# Designing a minibinder for a Bordetella DUF3606 protein

The target is a DUF3606 domain-containing protein from Bordetella.

Target sequence: MPEQVTLREPADRTRIDLEKPREFSYWCAALNVVPDQLRAAVAAVGPNADDVRRYLGLEELNDGHD

Starting binder sequence: SPEAMRNIAIENAAGSIEVMVENPGGDFEKIIRELLEMHSKEIMRSAFELYLSRLKAAGDEKNFRRAEEAFRLFERIVEEREAAQ

This is the structural model for those sequences.
Amino acid sequence: MPEQVTLREPADRTRIDLEKPREFSYWCAALNVVPDQLRAAVAAVGPNADDVRRYLGLEELNDGHD
Amino acid sequence: SPEAMRNIAIENAAGSIEVMVENPGGDFEKIIRELLEMHSKEIMRSAFELYLSRLKAAGDEKNFRRAEEAFRLFERIVEEREAAQ
């Protein structure tokens, strides 16, 4: 089991900021992707989290986070 | 598999280390302590080693030196935490 991950959410959950290391780790875990996939998604559709989820095939209803 | 999950964790930690090193405006000590809340020291050490290996293979001397400095700081932070336990 990886070290307990009590993930503090980014201040702005609508945008993926690839320049903040803690948020980078958060988004990889939250979207279940590796770094290359995260970078490719943001390069393809920009940093909007909903657009990235859609690109990755991870469409979520508003209250479906886990 | 546990082995695959470990490799994914190492890759993710290495990605965060890369972001830290390649965005030099940040406070490395603060960032390393935050990453240690998310990743074990064993995962972090492996991630540093992976990133350094990639930088060496790429011939990226500037980021290699920055990453070496960050790795020494990481080791010092780990040593301090273990001495305090």

All structures and binding effects here are model predictions, not experimental findings.

## The surface around target P21 and R22

Binder V19, in helix 1, rests against target E19, K20, P21 and F24, while binder L36 has no consistent contact. Is a candidate with V19W and L36A predicted to bind better than the parent sequence (the best so far, here the start)?

No, worse, and it has no reliable bound arrangement. Tryptophan may be too bulky here, though L36A could also disturb the binder's fold.

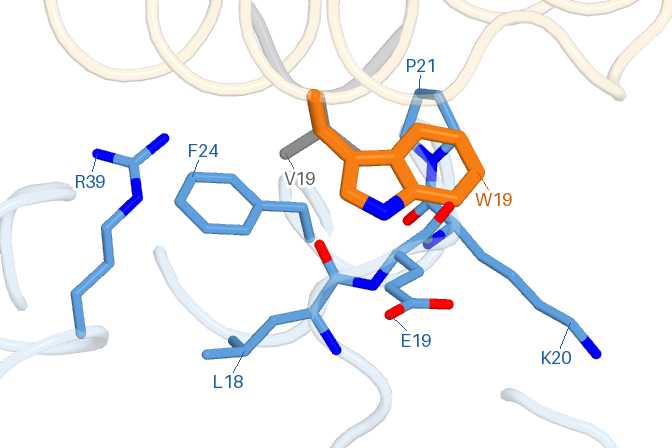
V19W overlaid on the parent's pose near target E19, K20, P21 and F24, with the old side chain gray, the new one orange and target residues blue. Each close-up shows one of several predicted models, with close polar atoms joined by dashes; the text goes by what most predictions agree on, which may be fewer bonds.

Binder I31, in helix 2, lies against target P21. How does I31D affect predicted binding?

Positively, by a large margin, and this candidate becomes the parent sequence. D31 still touches P21, and now binder L35 reaches P21 and binder H39 presses against target S25. The shorter side chain may let helix 2 settle closer.

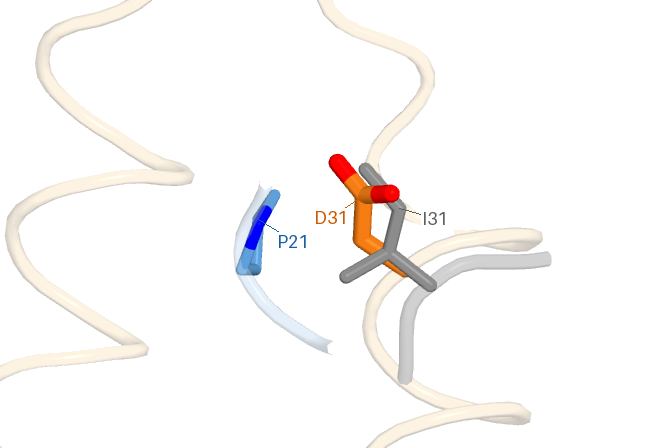
I31D beside target P21.

Binder E11 grazes target P35, and binder E34 leans on target R22. Are E11D and E34K together predicted to be beneficial, detrimental or neutral?

Strongly detrimental, with no dependable docking. Lysine puts a positive charge beside an arginine, so repulsion is plausible, although E11D may contribute.

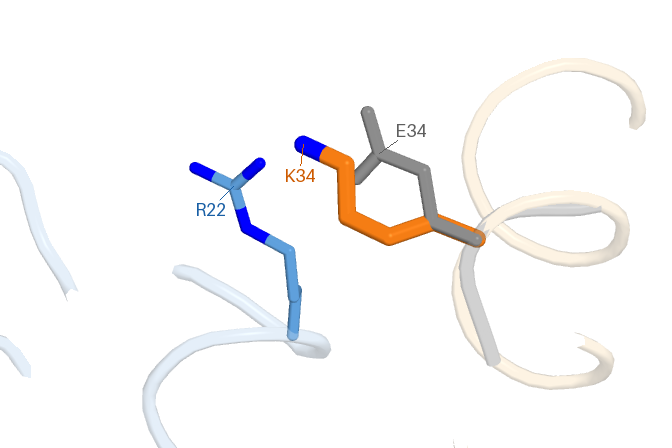
E34K overlaid on the parent's pose near target R22.

In the parent sequence, binder E34 meets target R22 and binder L35 meets target P21. Does modelled binding improve with E34K and L35W?

No, it is far worse, and the binder's placement is uncertain. Both candidates containing K34 fare badly, which supports the charge explanation, but tryptophan could also crowd P21.

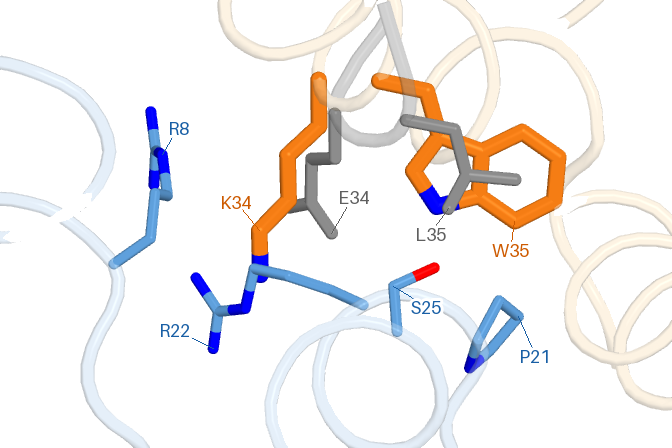
L35W and E34K overlaid on the parent's pose near target R8, P21, R22 and S25.

Binder V19 nestles among target E19, K20, P21 and F24. What does V19L alone do to predicted binding?

It weakens it greatly, leaving no convincing complex. Leucine is hydrophobic too, but longer and branched farther from the backbone, so this site appears to select for shape.

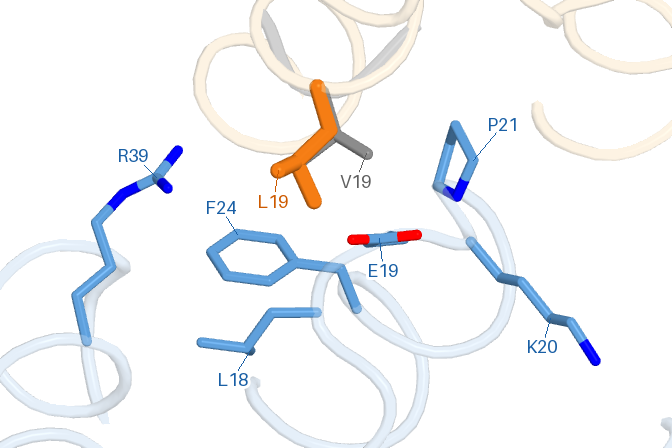
V19L among target E19, K20, P21 and F24.

Binder M38, in helix 2, lies across target R22, S25 and Y26. Which label fits the predicted effect of M38L: beneficial, detrimental or neutral?

Detrimental. L38 touches the same residues, so the contacts do not explain the decline. Flexible, unbranched methionine may simply follow this surface better.

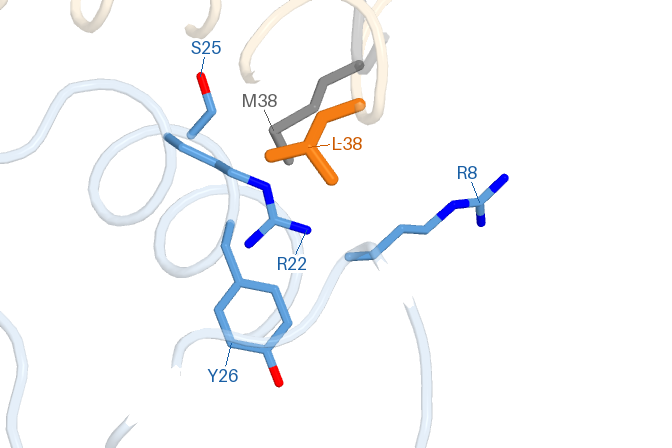
M38L near target R22, S25 and Y26.

## Helix 1 against target P21, S25 and C28

Binder S16 hydrogen-bonds to the backbone at target P21 and S25 and to the S25 side chain. It also rests on P21, as does binder M20. Are S16G and M20I predicted to improve binding?

No, they make it much worse, and no clear binding position emerges. Glycine lacks serine's hydroxyl and tends to destabilize helices, a likely cost that cannot be separated from that of M20I.

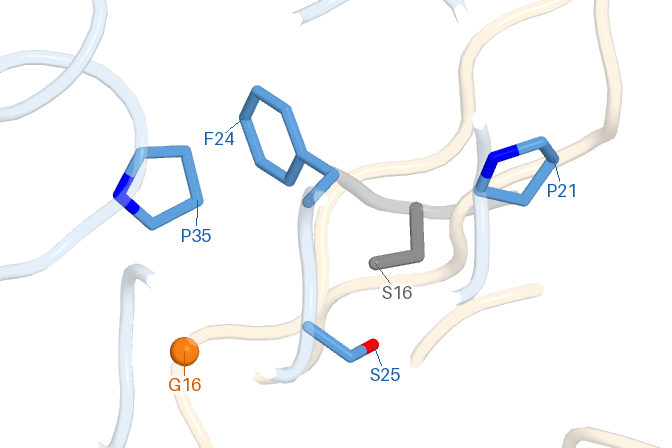
S16G overlaid on the parent's pose near target P21, F24 and S25.

Binder N12 sits against target C28, and binder M38 covers target R22, S25 and Y26. How is computed binding affected by N12W with M38L?

Negatively. W12 contacts target C28 and A29 and hydrogen-bonds to the backbone of target V33, but L38 retains only R22. Since M38L is unfavorable alone, tryptophan may be tolerated, though its added contacts do not rescue the pair.

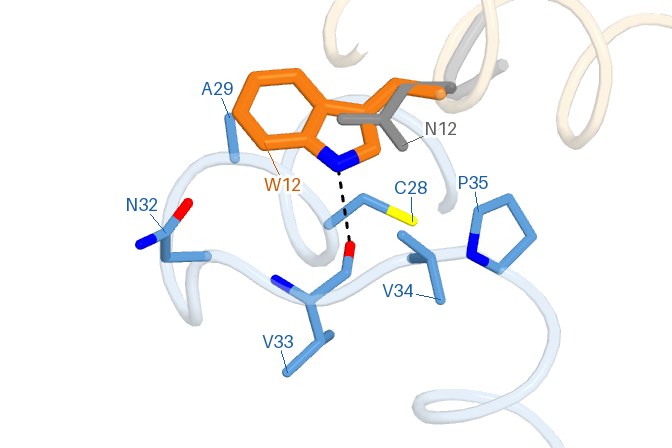
N12W near target C28, A29 and V33.

Binder E11 brushes target P35, next to binder N12 on target C28. Should E11G with N12L be beneficial, detrimental or neutral for modelled binding?

Highly detrimental, with the docking left in doubt. Glycine may loosen helix 1, or leucine may fit poorly against C28.

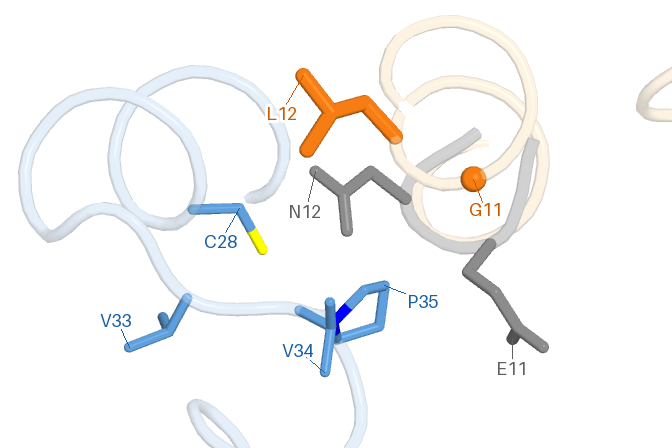
N12L and E11G near target C28, V33, V34 and P35.

Binder S16 hydrogen-bonds with target P21 and S25, and binder V19 fills the spot beside target F24. Is binding expected to be better with S16V and V19M?

No, far worse, and the complex is poorly defined. Valine cannot supply serine's side-chain hydrogen bonds, and methionine, like leucine, may be too long for position 19.

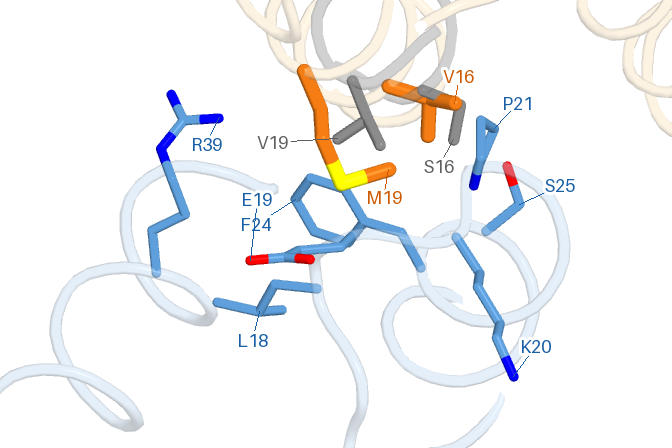
V19M and S16V near target K20, P21, F24 and S25.

## The rim at target P35 and R39

Binder E11 only skims target P35, and binder R72, in helix 4, has no lasting target contact. How do E11L and R72D affect predicted binding?

Positively, and both enter the parent sequence. L11 still just skims P35 and D72 makes no regular contact, so the interface offers no clear explanation. Leucine's preference for helices might help, but neither replacement can be credited alone.

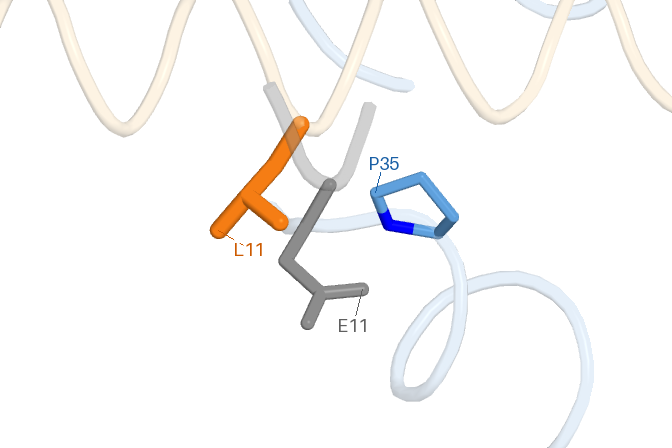
E11L beside target P35.

Binder L11 lightly touches target P35, and binder E18 forms a salt bridge with target R39. Is the predicted effect of L11E with E18R beneficial, detrimental or neutral?

Detrimental. E11 remains marginal, while R18 brings a positive charge close to R39. Repulsion is a likely cause, although undoing the leucine may also cost something.

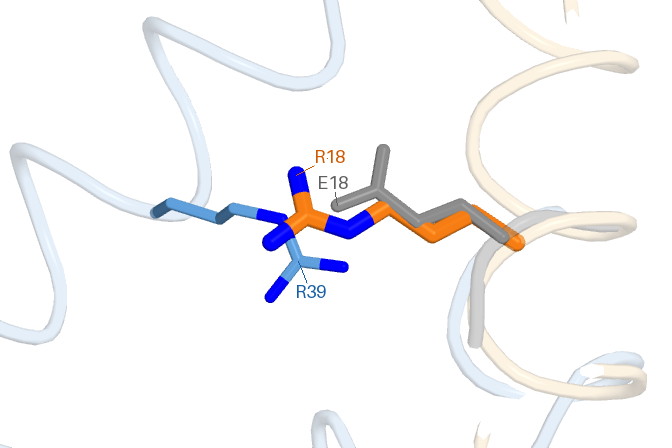
E18R facing target R39.

## Helix 2, the following loop and their helix 1 neighbors

Binder N12 contacts target C28, and binder H39, in the loop after helix 2, lies against target S25 and hydrogen-bonds to it. Does the model favor N12L with H39T?

No, predicted binding is much worse, without a trustworthy placement. Threonine may be too short to reach S25. N12L is also suspect, having now appeared in two poor candidates, though never alone.

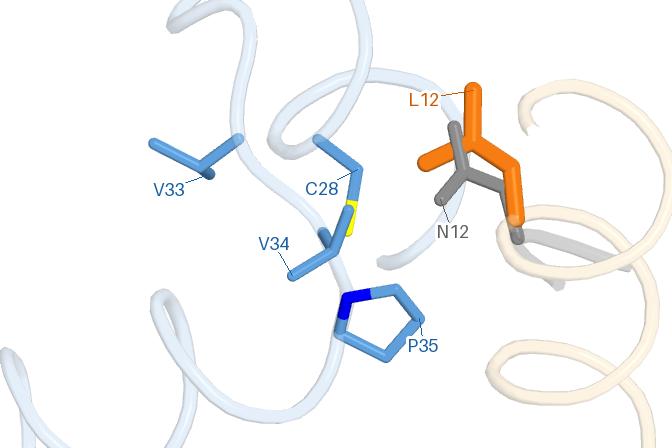
N12L near target C28, V33, V34 and P35.

Binder L35 rests on target P21, while binder E37 grazes target T6. What happens to computed binding with L35A and E37H?

It falls sharply, and the binder finds no definite position. Alanine probably leaves P21 less covered, with histidine's share unknown.

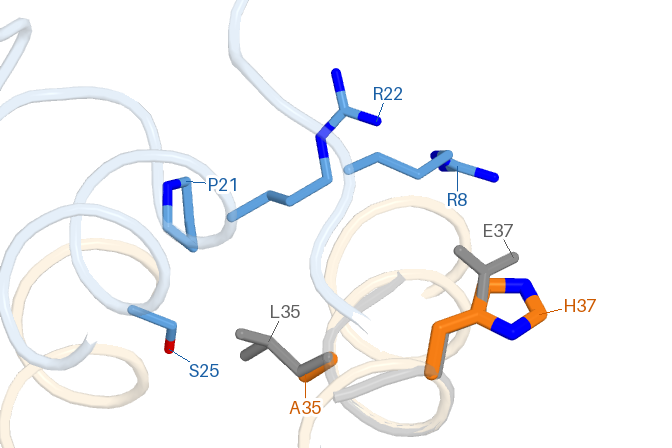
L35A and E37H overlaid on the parent's pose near target R8, P21, R22 and S25.

Binder N12 meets target C28, and binder L35 covers target P21. Would N12T with L35E be beneficial, detrimental or neutral in the prediction?

Very detrimental, with no credible docking. Glutamate puts a charge where leucine met proline's nonpolar ring, and threonine is a poor helix former. Larger, smaller and charged residues at 35 have all fared badly, though always with a second replacement.

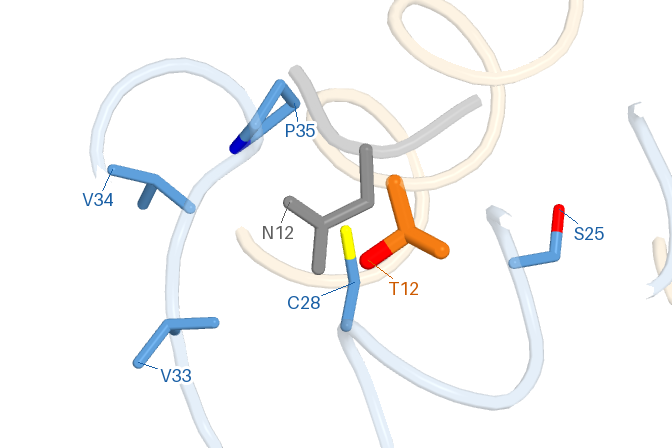
N12T near target S25, C28 and V34.

Binder E37 and loop residue S40 make glancing contact with target T6 and Q4, respectively. Is binding predicted to improve with E37Q and S40E?

No, it becomes far worse. Q37 settles against target L7, and E40 has no persistent contact. These small shifts hardly explain so large a drop, though moving a negative charge away from the vicinity of target R8 might matter.

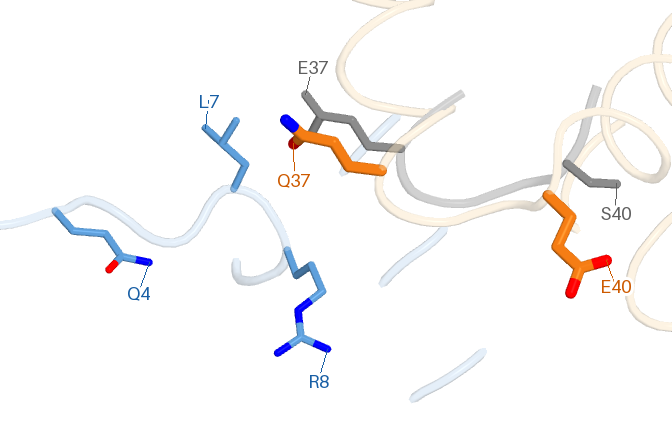
E37Q and S40E near target Q4, L7 and R8.

Binder V19 fits against target E19, K20, P21 and F24, and binder H39 hydrogen-bonds to target S25. How do V19N and H39E affect modelled binding?

Very negatively, leaving the bound arrangement unresolved. Asparagine is near valine's size but polar, so it may suit P21 and F24 poorly. Losing the ring at binder position 39 could add to the cost.

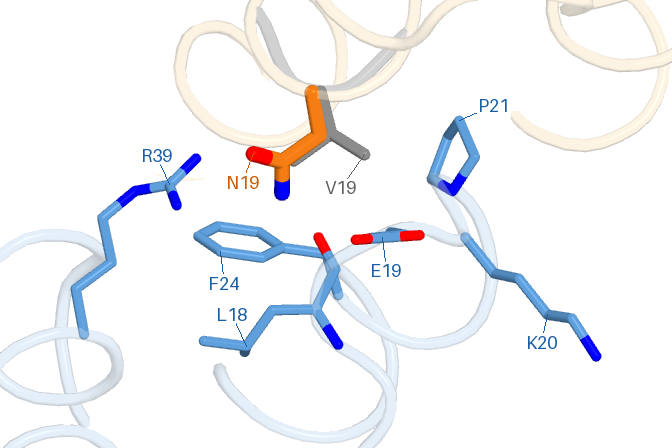
V19N overlaid on the parent's pose near target E19, K20, P21 and F24.

Binder E18 pairs with the charge of target R39, while binder H39 touches and hydrogen-bonds to target S25. Are E18Q and H39Y predicted to be beneficial, detrimental or neutral?

Beneficial, and both join the parent sequence. Y39 keeps both interactions with S25, although Q18 only brushes R39 and binder M38 loses target Y26. The salt bridge thus appears dispensable. Tyrosine's larger ring may fit better, but the contacts do not establish the source of the gain.

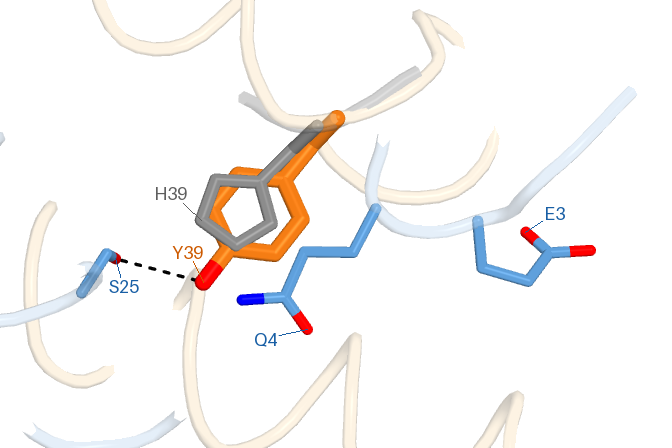
H39Y near target E3, Q4 and S25.

Binder S16 makes hydrogen bonds to target P21 and S25, and binder E37 skims target V5, T6 and R8. Does predicted binding improve with S16E and E37K?

No, it is far worse, and the docking becomes unreliable. Glutamate is probably too large for serine's close approach to the backbone, and lysine may repel R8.

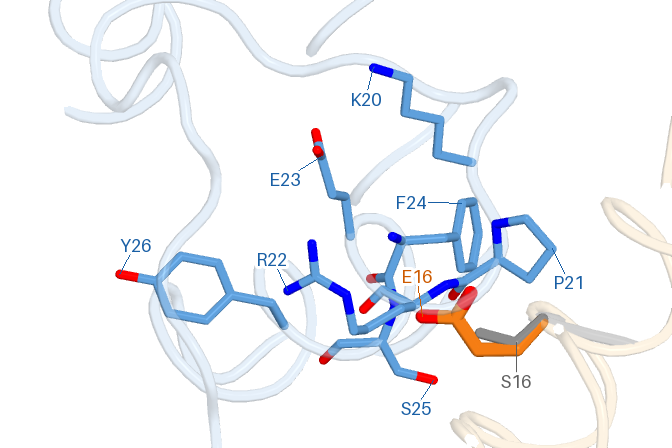
S16E overlaid on the parent's pose near target P21, F24 and S25.

## What this target wants from a binder

The best design carries I31D, E11L, R72D, E18Q and H39Y. It is predicted to bind far better than the start, with a confidently modelled interface.

Final binder sequence: SPEAMRNIAILNAAGSIQVMVENPGGDFEKDIRELLEMYSKEIMRSAFELYLSRLKAAGDEKNFRRAEEAFDLFERIVEEREAAQ

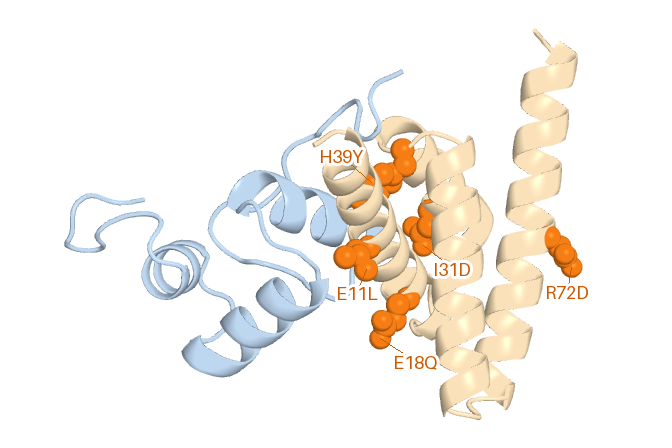
The final complex, with the target pale blue, the binder pale orange and side chains that differ from the start as orange spheres.

The predictions favor a close fit around target P21, which binder S16, V19, M20, D31 and L35 all touch. The firmest evidence comes from single replacements: compact valine over leucine at binder position 19, aspartate over isoleucine at 31, and methionine over leucine at 38, against target R22 and S25.

Paired replacements suggest keeping the binder's small hydrogen-bonding serine at 16, nonpolar leucine at 35, and a ring that can hydrogen-bond to target S25 at 39. Binder E34 forms salt bridges with target R8 and R22 in the final model, so an acid suits that position. Binder N12 on target C28 and binder N23, hydrogen-bonded to the backbone of target E19, complete the interface.

The predictions argue against bulky or polar residues at binder position 19, glycine in helix 1, and positive charges at binder positions 18, 34 and 37, near target arginines. They also favor keeping binder E37 and S40, despite their light contacts.